Designing a minibinder for the pilus assembly protein PilO

The target was the IncI1 plasmid pilus assembly protein PilO from Salmonella enterica.

Target sequence: MEKLHNIHVVDHEKVHYVAGLNWQVIETQSARRSRKQAKAEGAEHYLVWRQPDTVLLGMTVLSAFQETRERQAYRSLALHILPLLPKDGYAVIPLSESTLWFVATLGGQLSPLSDIVGSGEQIKKAIDGSGEQIKKAKPSMSLSR

Starting binder sequence: MLVKLEILLGNGKLKEAYIYFESKEDIKDTLKKLEKLLKKYDKEEYSDKENKKKSLSKDGDFDFFSYYQVKNSYQQLKKILQ

This is the structural model for those sequences.
């Protein structure tokens, strides 16, 4: 598993909204276990996101923010926009001329394969991969294919 | 269908988001979701008070909504359905 992602940080007052977290599916577990798991992955920051079918551990290394963190809040940008997304769909958001951000939902839940910050080519691959997961999930109860 | 939405990502600047919805019904469902969220914000006076969001770093809890983001997006999606 990759430990480093391209990230993008949007600052608003004393809050840093982070796009590009590394998400892993985890079991329901104690906060202490989640912290140990994140630290074992080398993450400086993490959060646990509960969803109906899965629990996600979102992790990042914020090398661009190596100052004291006690006076600043970090939040997930993907979770910030999640209410705008359909049950099965995605968003692509240009962050700059060369950088796009991709967030996807499956069954109304954040896809751990999304929240990717990258070039248009990287995002196109991510969209294609997520589209196949959406198709597999939806027709898994159908008799076609 | 690909829907263009201007969203607020901090610093007061709007960014264009391209959101894929499978149908108009998905857009309507999203509007209902945002409408419920706006009513919750109004009751809790969330719109004008300090946002008591949990940080990313330690406990893993997160309040993923801001009033202005939800309000702005709701109005745009409603206009798109007209």

All structures and binding outcomes described here were computed by a model, and none was measured.

Each round mutated the parent, the best binder so far. Round 1 made Glu16Gln and Glu22Asp. Glu16 had grazed target Val92, Ile93 and Pro94, and Glu22 target Asp88, Ile134 and Lys138. The variant came out far behind in the prediction and was dropped. Gln16 kept the same faint contacts, while Asp22 brushed target Met141 instead. Such small differences did not explain the loss.

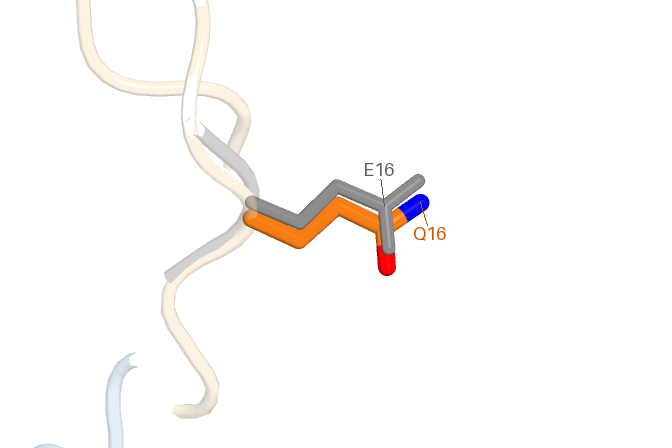
Glu16Gln, with no target residue near enough to draw; close-ups show old side chains in gray, new ones in orange and target residues in blue. Dashes in these pictures mark polar contacts in a single prediction; the text follows the consensus of the predictions, so the two can differ.

Round 2 combined Leu8Ile, Lys53Gln and Phe64Met. Leu8 had skimmed target His80 and Lys53 target Arg75, while Phe64 rested against target Trp49 and Leu79. The set was predicted to be harmless but no improvement, so the parent stayed. Ile8 still skimmed His80, and the other two lacked lasting contacts, suggesting that Phe64's packing was dispensable here.

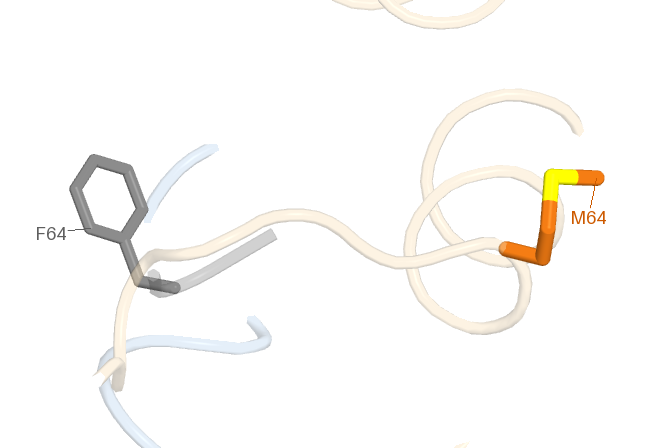
Phe64Met, with the old binder laid onto the new pose and no target residue close enough to draw.

Round 3 tried Glu22Asp again, with Asp26Glu and Ser66Ile. Besides Glu22's faint contacts, Asp26 had leaned on target Pro86 and Ser66 had grazed target His80. The predicted effect was strongly negative. The model could not place this binder reliably. Glu22Asp, shared with round 1, became a suspect, though it was never tested alone.

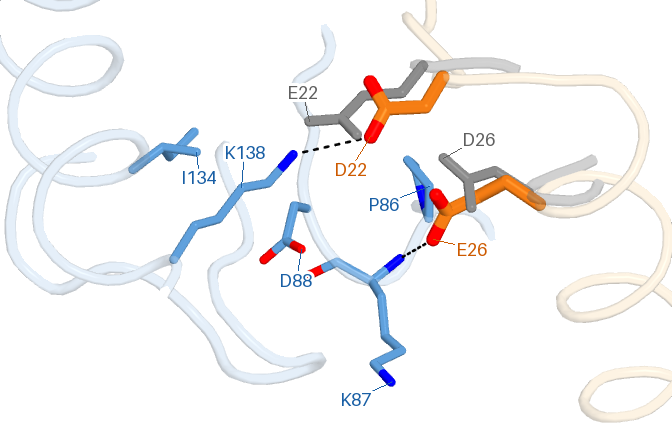
Asp26Glu and Glu22Asp beside target Pro86, Lys87, Asp88, Ile134 and Lys138.

Round 4 introduced Tyr18Glu, Lys54Phe and Phe62Tyr. Tyr18, in the binder's second strand, had paired its backbone with target Val92 and laid its ring against target Pro94. Lys54 and Phe62 had brushed target Tyr74 and Arg75, respectively. The calculation disfavored the variant. Glu18 kept the backbone bond but lost Pro94, plausibly because a carboxylate cannot replace a ring's flat surface. Tyr62 gained target Leu82 and Pro83, Phe54 held no partner, and binder contacts with target Asp11, Leu77 and Leu85 disappeared.

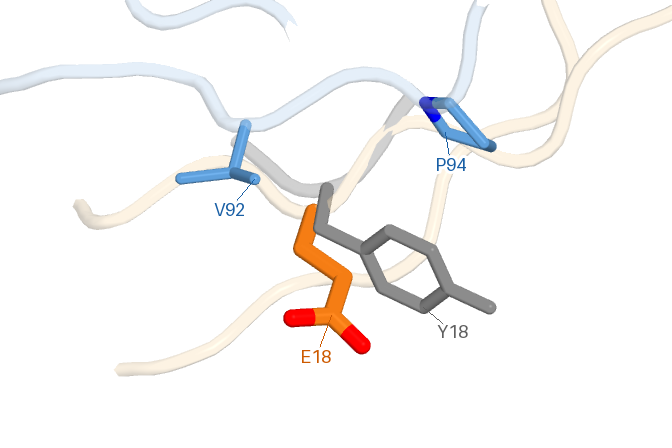
Tyr18Glu with target Val92 and Pro94.

Round 5 made the loop mutations Leu56Gly and Phe62Met. Leu56 had nestled among target Leu21, His45, Tyr46, Leu47 and Tyr74, with backbone hydrogen bonds to both tyrosines, while Phe62 had only brushed target Arg75. The variant came out ahead in the prediction and became the parent. Neither new residue held on to the target, and binder Asn11 lost its backbone bond to target Asp11. These losses did not explain the gain, though glycine's flexibility may have let the loop settle more comfortably.

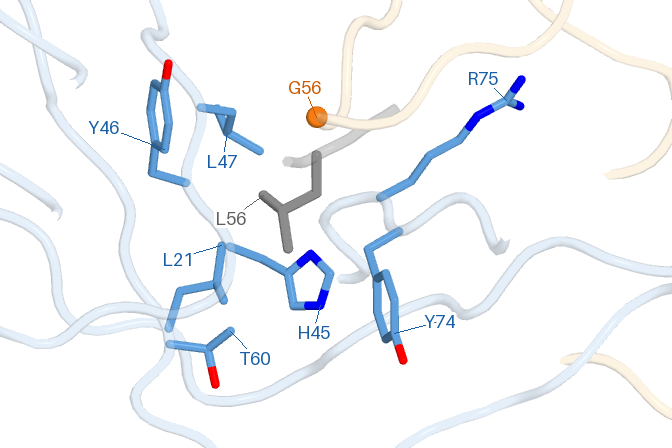
Leu56Gly with target Leu21, His45, Tyr46, Leu47, Thr60, Tyr74 and Arg75.

Round 6 tested Ile19Phe, Phe21Tyr and Thr30Tyr. Ile19 had sat against target Leu85 and Ala91, Phe21 against target Pro86, and Thr30 against target Leu84. Together they were predicted to destabilize the complex severely. The binder took a different pose, with Phe19 against target Leu84, Leu85 and Ser140 and both tyrosines hydrogen bonding to backbone within target residues 82 to 85. The added bulk probably did not fit the original arrangement.

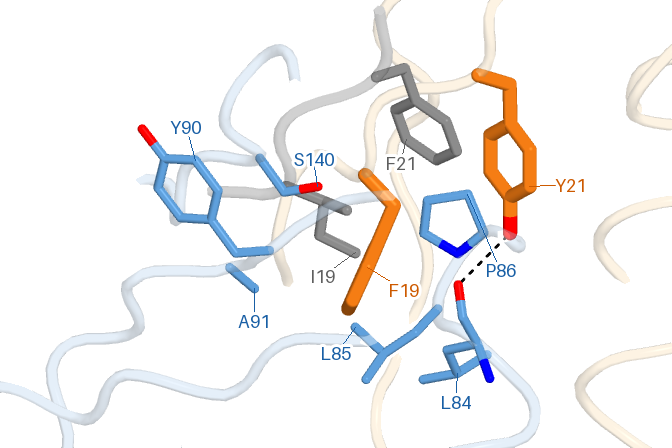
Ile19Phe and Phe21Tyr with target Leu84, Leu85, Pro86, Tyr90, Ala91 and Ser140.

Round 7 paired Tyr18Met with Ser57Met. Tyr18 had engaged target Val92 and Pro94, and Ser57 had lightly touched target Arg75. The predicted effect was negative. Met18 kept only the backbone bond, again hinting that the ring mattered. Met57 gained a backbone hydrogen bond to Arg75, but binder Asp63 lost its salt bridge to that arginine and binder Phe65 left target His12 and Tyr17, so the loop could share the blame.

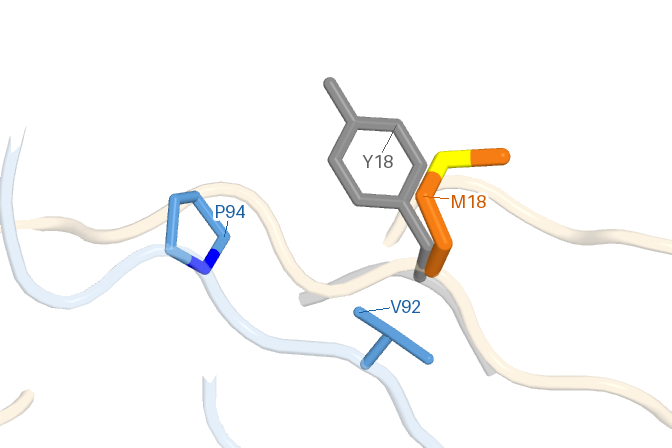
Tyr18Met with target Val92 and Pro94.

In round 8 the mutations were Lys15Pro, Phe21Leu and Ser73Phe. Lys15 had hydrogen bonded to the backbone of target Leu95, while Phe21 and Ser73 lay against target Pro86 and Leu84, respectively. The calculation heavily disfavored them, and no trustworthy pose emerged. Proline may have distorted the strand, or phenylalanine crowded Leu84.

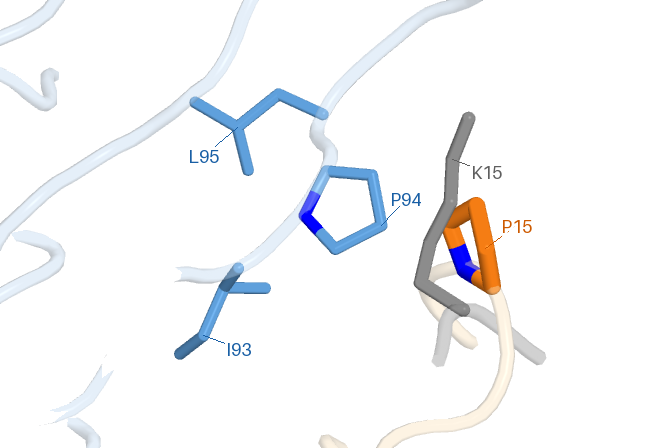
Lys15Pro with target Ile93, Pro94 and Leu95.

Round 9 made Lys15Asn and Leu37Met, replacing the hydrogen bond donor to target Leu95 and a helix residue resting on target Pro83. The prediction came out about level, and the parent was retained. Asn15 bonded to the backbone of target Pro94 instead, and Met37 still covered Pro83. Each substitute apparently did much the same job as its predecessor.

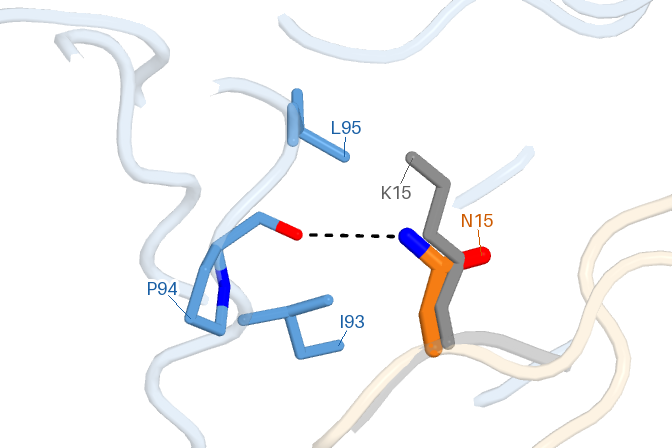
Lys15Asn with target Ile93, Pro94 and Leu95.

Round 10 brought Ile7Tyr and Asp63Asn. Ile7 had grazed target Ile81, Leu84 and Ile93, while Asp63 had a hydrogen bond to target Tyr17 and a salt bridge to target Arg75. The pair was predicted to be very harmful. The binder's placement became uncertain. Neutral asparagine cannot form that salt bridge, and tyrosine may have been too large for its nonpolar surroundings.

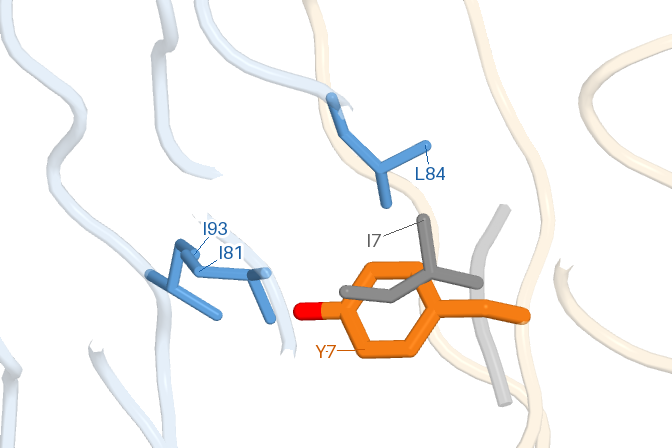
Ile7Tyr with target Ile81, Leu84 and Ile93.

Round 11 combined Gly10Val, Ser57Glu and Phe65Tyr. Gly10 had skimmed target Val10 and Asp11, Ser57 had skimmed target Arg75, and Phe65 had lain against target His12, Tyr17 and His80. The predicted effect was roughly neutral, leaving the parent in place. In a shifted pose, the binder's new Val10 reached His12, Tyr17 and His80, Tyr65 kept only His12, and Glu57 had no regular partner. Gains seemed to offset losses, which included the first binder helix's packing against target Pro83.

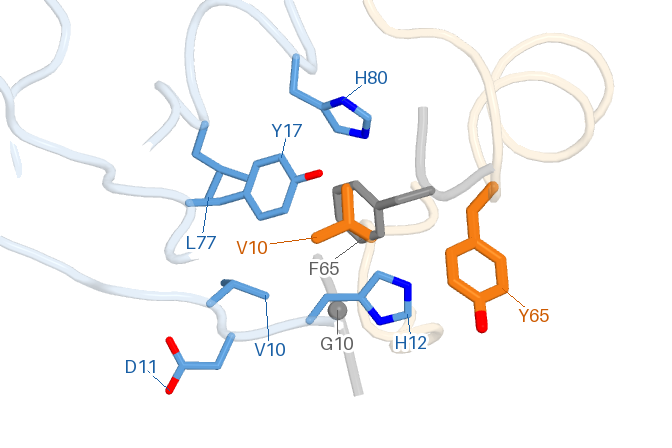
Phe65Tyr and Gly10Val with target Val10, Asp11, His12, Tyr17, Leu77 and His80.

Round 12 tried Tyr18His, Lys53Ala and Gly56Ala. Only Tyr18 had held the target, at Val92 and Pro94. This variant came out behind in the prediction. His18 kept the backbone bond but missed Pro94, as glutamate and methionine had, so a smaller ring seemed insufficient. The alanines made little or no contact, and the salt bridge from binder Asp63 to target Arg75 was also lost.

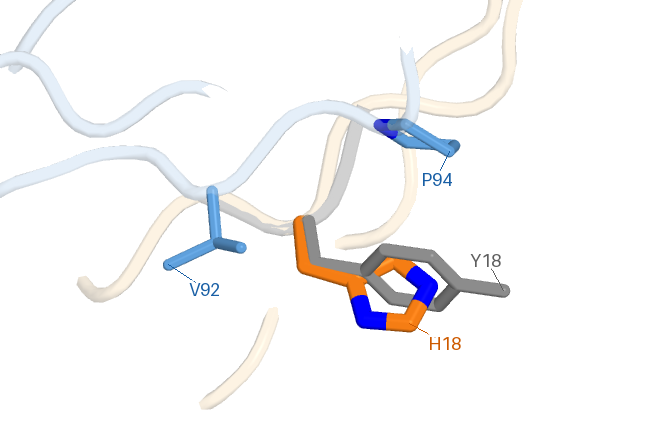
Tyr18His with target Val92 and Pro94.

Round 13 made Lys33Ala, Leu37Ile and Gln69Asp. Lys33 had hydrogen bonded to the backbone of target Pro83 and Leu85 and, like Leu37, rested on Pro83. Gln69 had leaned on and hydrogen bonded to target His80. The mutations were predicted to destabilize the complex greatly. No dependable pose resulted. Alanine lacks lysine's hydrogen bonding group, and all three replacements could have weakened the hold on this stretch.

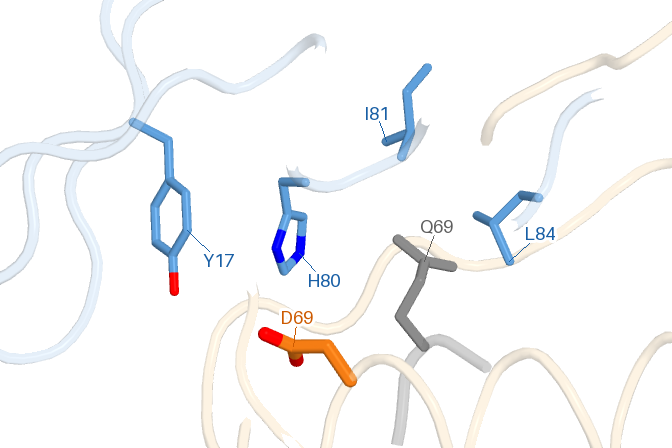
Gln69Asp with target Tyr17, His80, Ile81 and Leu84.

Round 14 changed the second strand through Lys15Met and Ala17Leu. Lys15 had bonded to target Leu95, and Ala17's methyl group had sat against target Ile93. The calculation strongly disfavored the pair. The binder adopted another pose, with both new residues against target Leu143 and Leu17 also touching target Ile81. A lost hydrogen bond or crowding at Ile93 may have dislodged the strand.

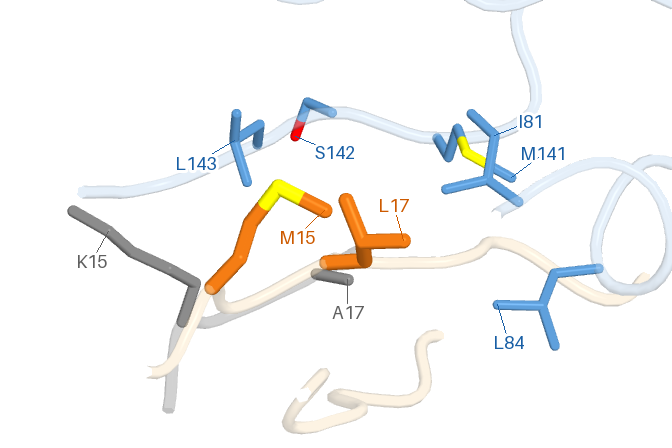
Ala17Leu and Lys15Met, with the old binder laid onto the new pose, beside target Ile81, Leu84, Met141, Ser142 and Leu143.

Round 15 tested Ile19Ala and Asp63Glu. Ile19 had contacted target Leu85 and Ala91, and Asp63 target Tyr17 and Arg75. The variant fell far behind in the prediction, and the model could not settle on a pose. Alanine probably left a nonpolar gap, while glutamate preserved the charge but may have held it in the wrong place.

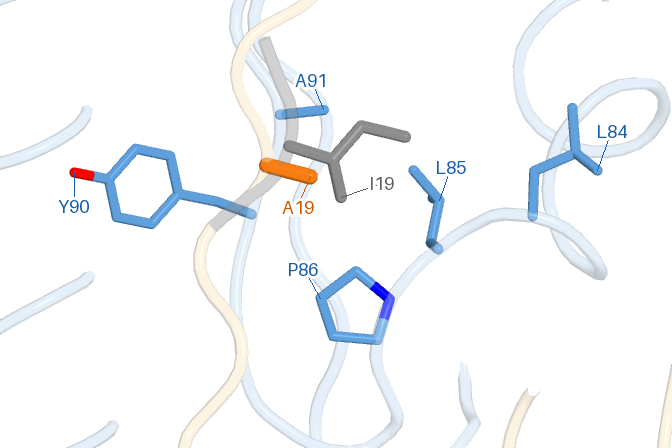
Ile19Ala with target Leu84, Leu85, Pro86, Tyr90 and Ala91.

Round 16 paired Leu8Val with Ala17Lys. Leu8 had no lasting contact in this parent, whereas Ala17 met target Ile93. The predicted effect was sharply negative. No reliable complex was found, plausibly because a long, charged side chain did not suit the nonpolar spot alanine had occupied.

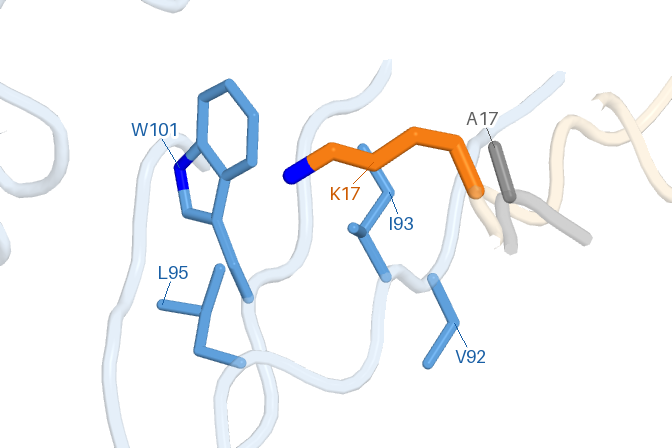
Ala17Lys, with the variant laid onto the earlier design's pose, beside target Val92, Ile93, Leu95 and Trp101.

Round 17 made Ala17Met and Phe65Val, at residues that had touched target Ile93 and target His12, Tyr17 and His80, respectively. They were predicted to be highly harmful, and the pose was again uncertain. Leucine, lysine and methionine at position 17 had all accompanied large losses, suggesting a size limit, although each came with another mutation.

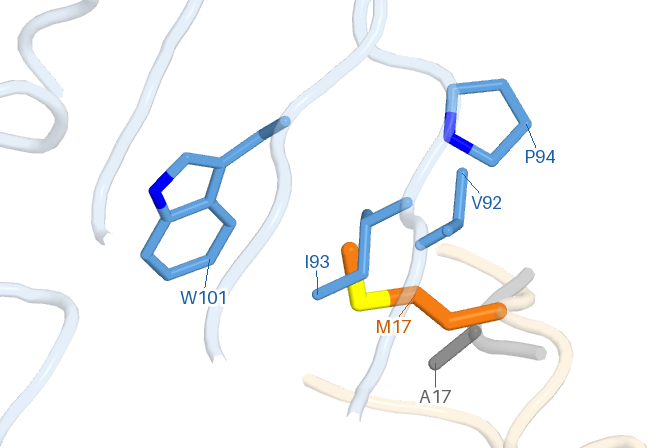
Ala17Met, with the variant laid onto the earlier design's pose, beside target Val92, Ile93, Pro94 and Trp101.

Round 18 combined Lys33Ala with Asp59Tyr. Lys33 had gripped the backbone of target Pro83 and Leu85, while Asp59 had no consistent partner. The variant came out far behind in the prediction and could not be placed with confidence. The echo of round 13 pointed toward Lys33's hydrogen bonds, without excluding an effect of the tyrosine.

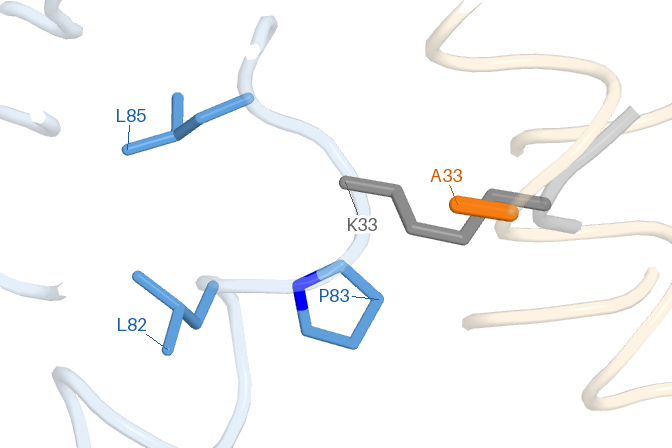
Lys33Ala, with the variant laid onto the earlier design's pose, beside target Leu82, Pro83 and Leu85.

Round 19 introduced Lys54Gln, Ser55Gly and Gly60Met, at positions with no lasting hold on the target. The calculation favored the variant, which became the parent. The pose shifted, and Met60 settled among target Val18, Leu21, His45, Tyr46, Leu47, Tyr74 and Arg75, largely the site Leu56 once occupied, with a backbone bond to Tyr46. Gln54 met target Trp49 and hydrogen bonded to the backbone of target Arg50, Gly55 made only glancing contact, and binder Gly56 paired with target Val48. Filling a largely nonpolar pocket while adding backbone bonds probably outweighed binder Phe65's departure from target His12 and Tyr17, but no single mutation could be credited.

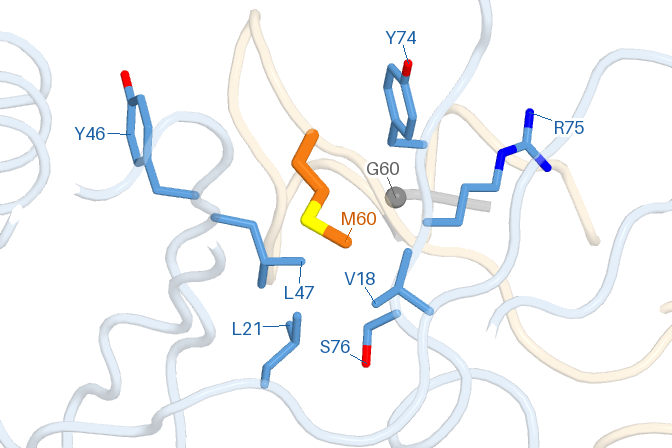
Gly60Met, with the old binder laid onto the new pose, beside target Val18, Leu21, Tyr46, Leu47, Tyr74, Arg75 and Ser76.

That variant was the best overall, coming out ahead of the start in the prediction with a confidently modelled interface. It carried Lys54Gln, Ser55Gly, Leu56Gly, Gly60Met and Phe62Met.

Final binder sequence: MLVKLEILLGNGKLKEAYIYFESKEDIKDTLKKLEKLLKKYDKEEYSDKENKKQGGSKDMDMDFFSYYQVKNSYQQLKKILQ

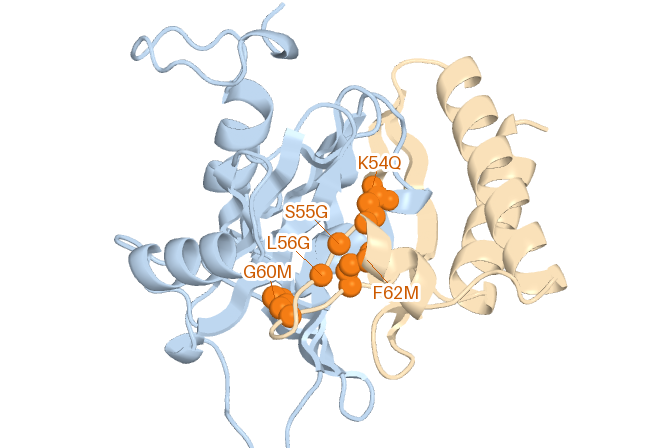
The final complex, with the target in pale blue, the binder in pale orange and side chains differing from the start as orange spheres.

The predictions favored a binder strand paired with target Tyr90 and Val92, carrying a small Ala17 against target Ile93, a tyrosine at position 18 over target Pro94, and nonpolar Ile19 and Phe21 near target Pro86. Binder position 15 accepted lysine or asparagine as a hydrogen bond donor. Around target Pro83 to Leu85, they favored Lys33 for backbone hydrogen bonds, with nonpolar support from Leu34 and leucine or methionine at position 37.

In the binder's loop, they favored glycines at 55 and 56, Gln54 by target Arg50, Met60 in the pocket around target Leu21, Leu47 and Tyr74, and Asp63 between target Tyr17 and Arg75. Binder Met62 and Phe64 lay against target Trp49, and Phe65 against target His80.

The calculations argued against enlarging binder Ala17, resizing Ile19, replacing Tyr18 or Asp63, and shortening Glu22 or Lys33. Because mutations always came in groups, each of these preferences remained an inference.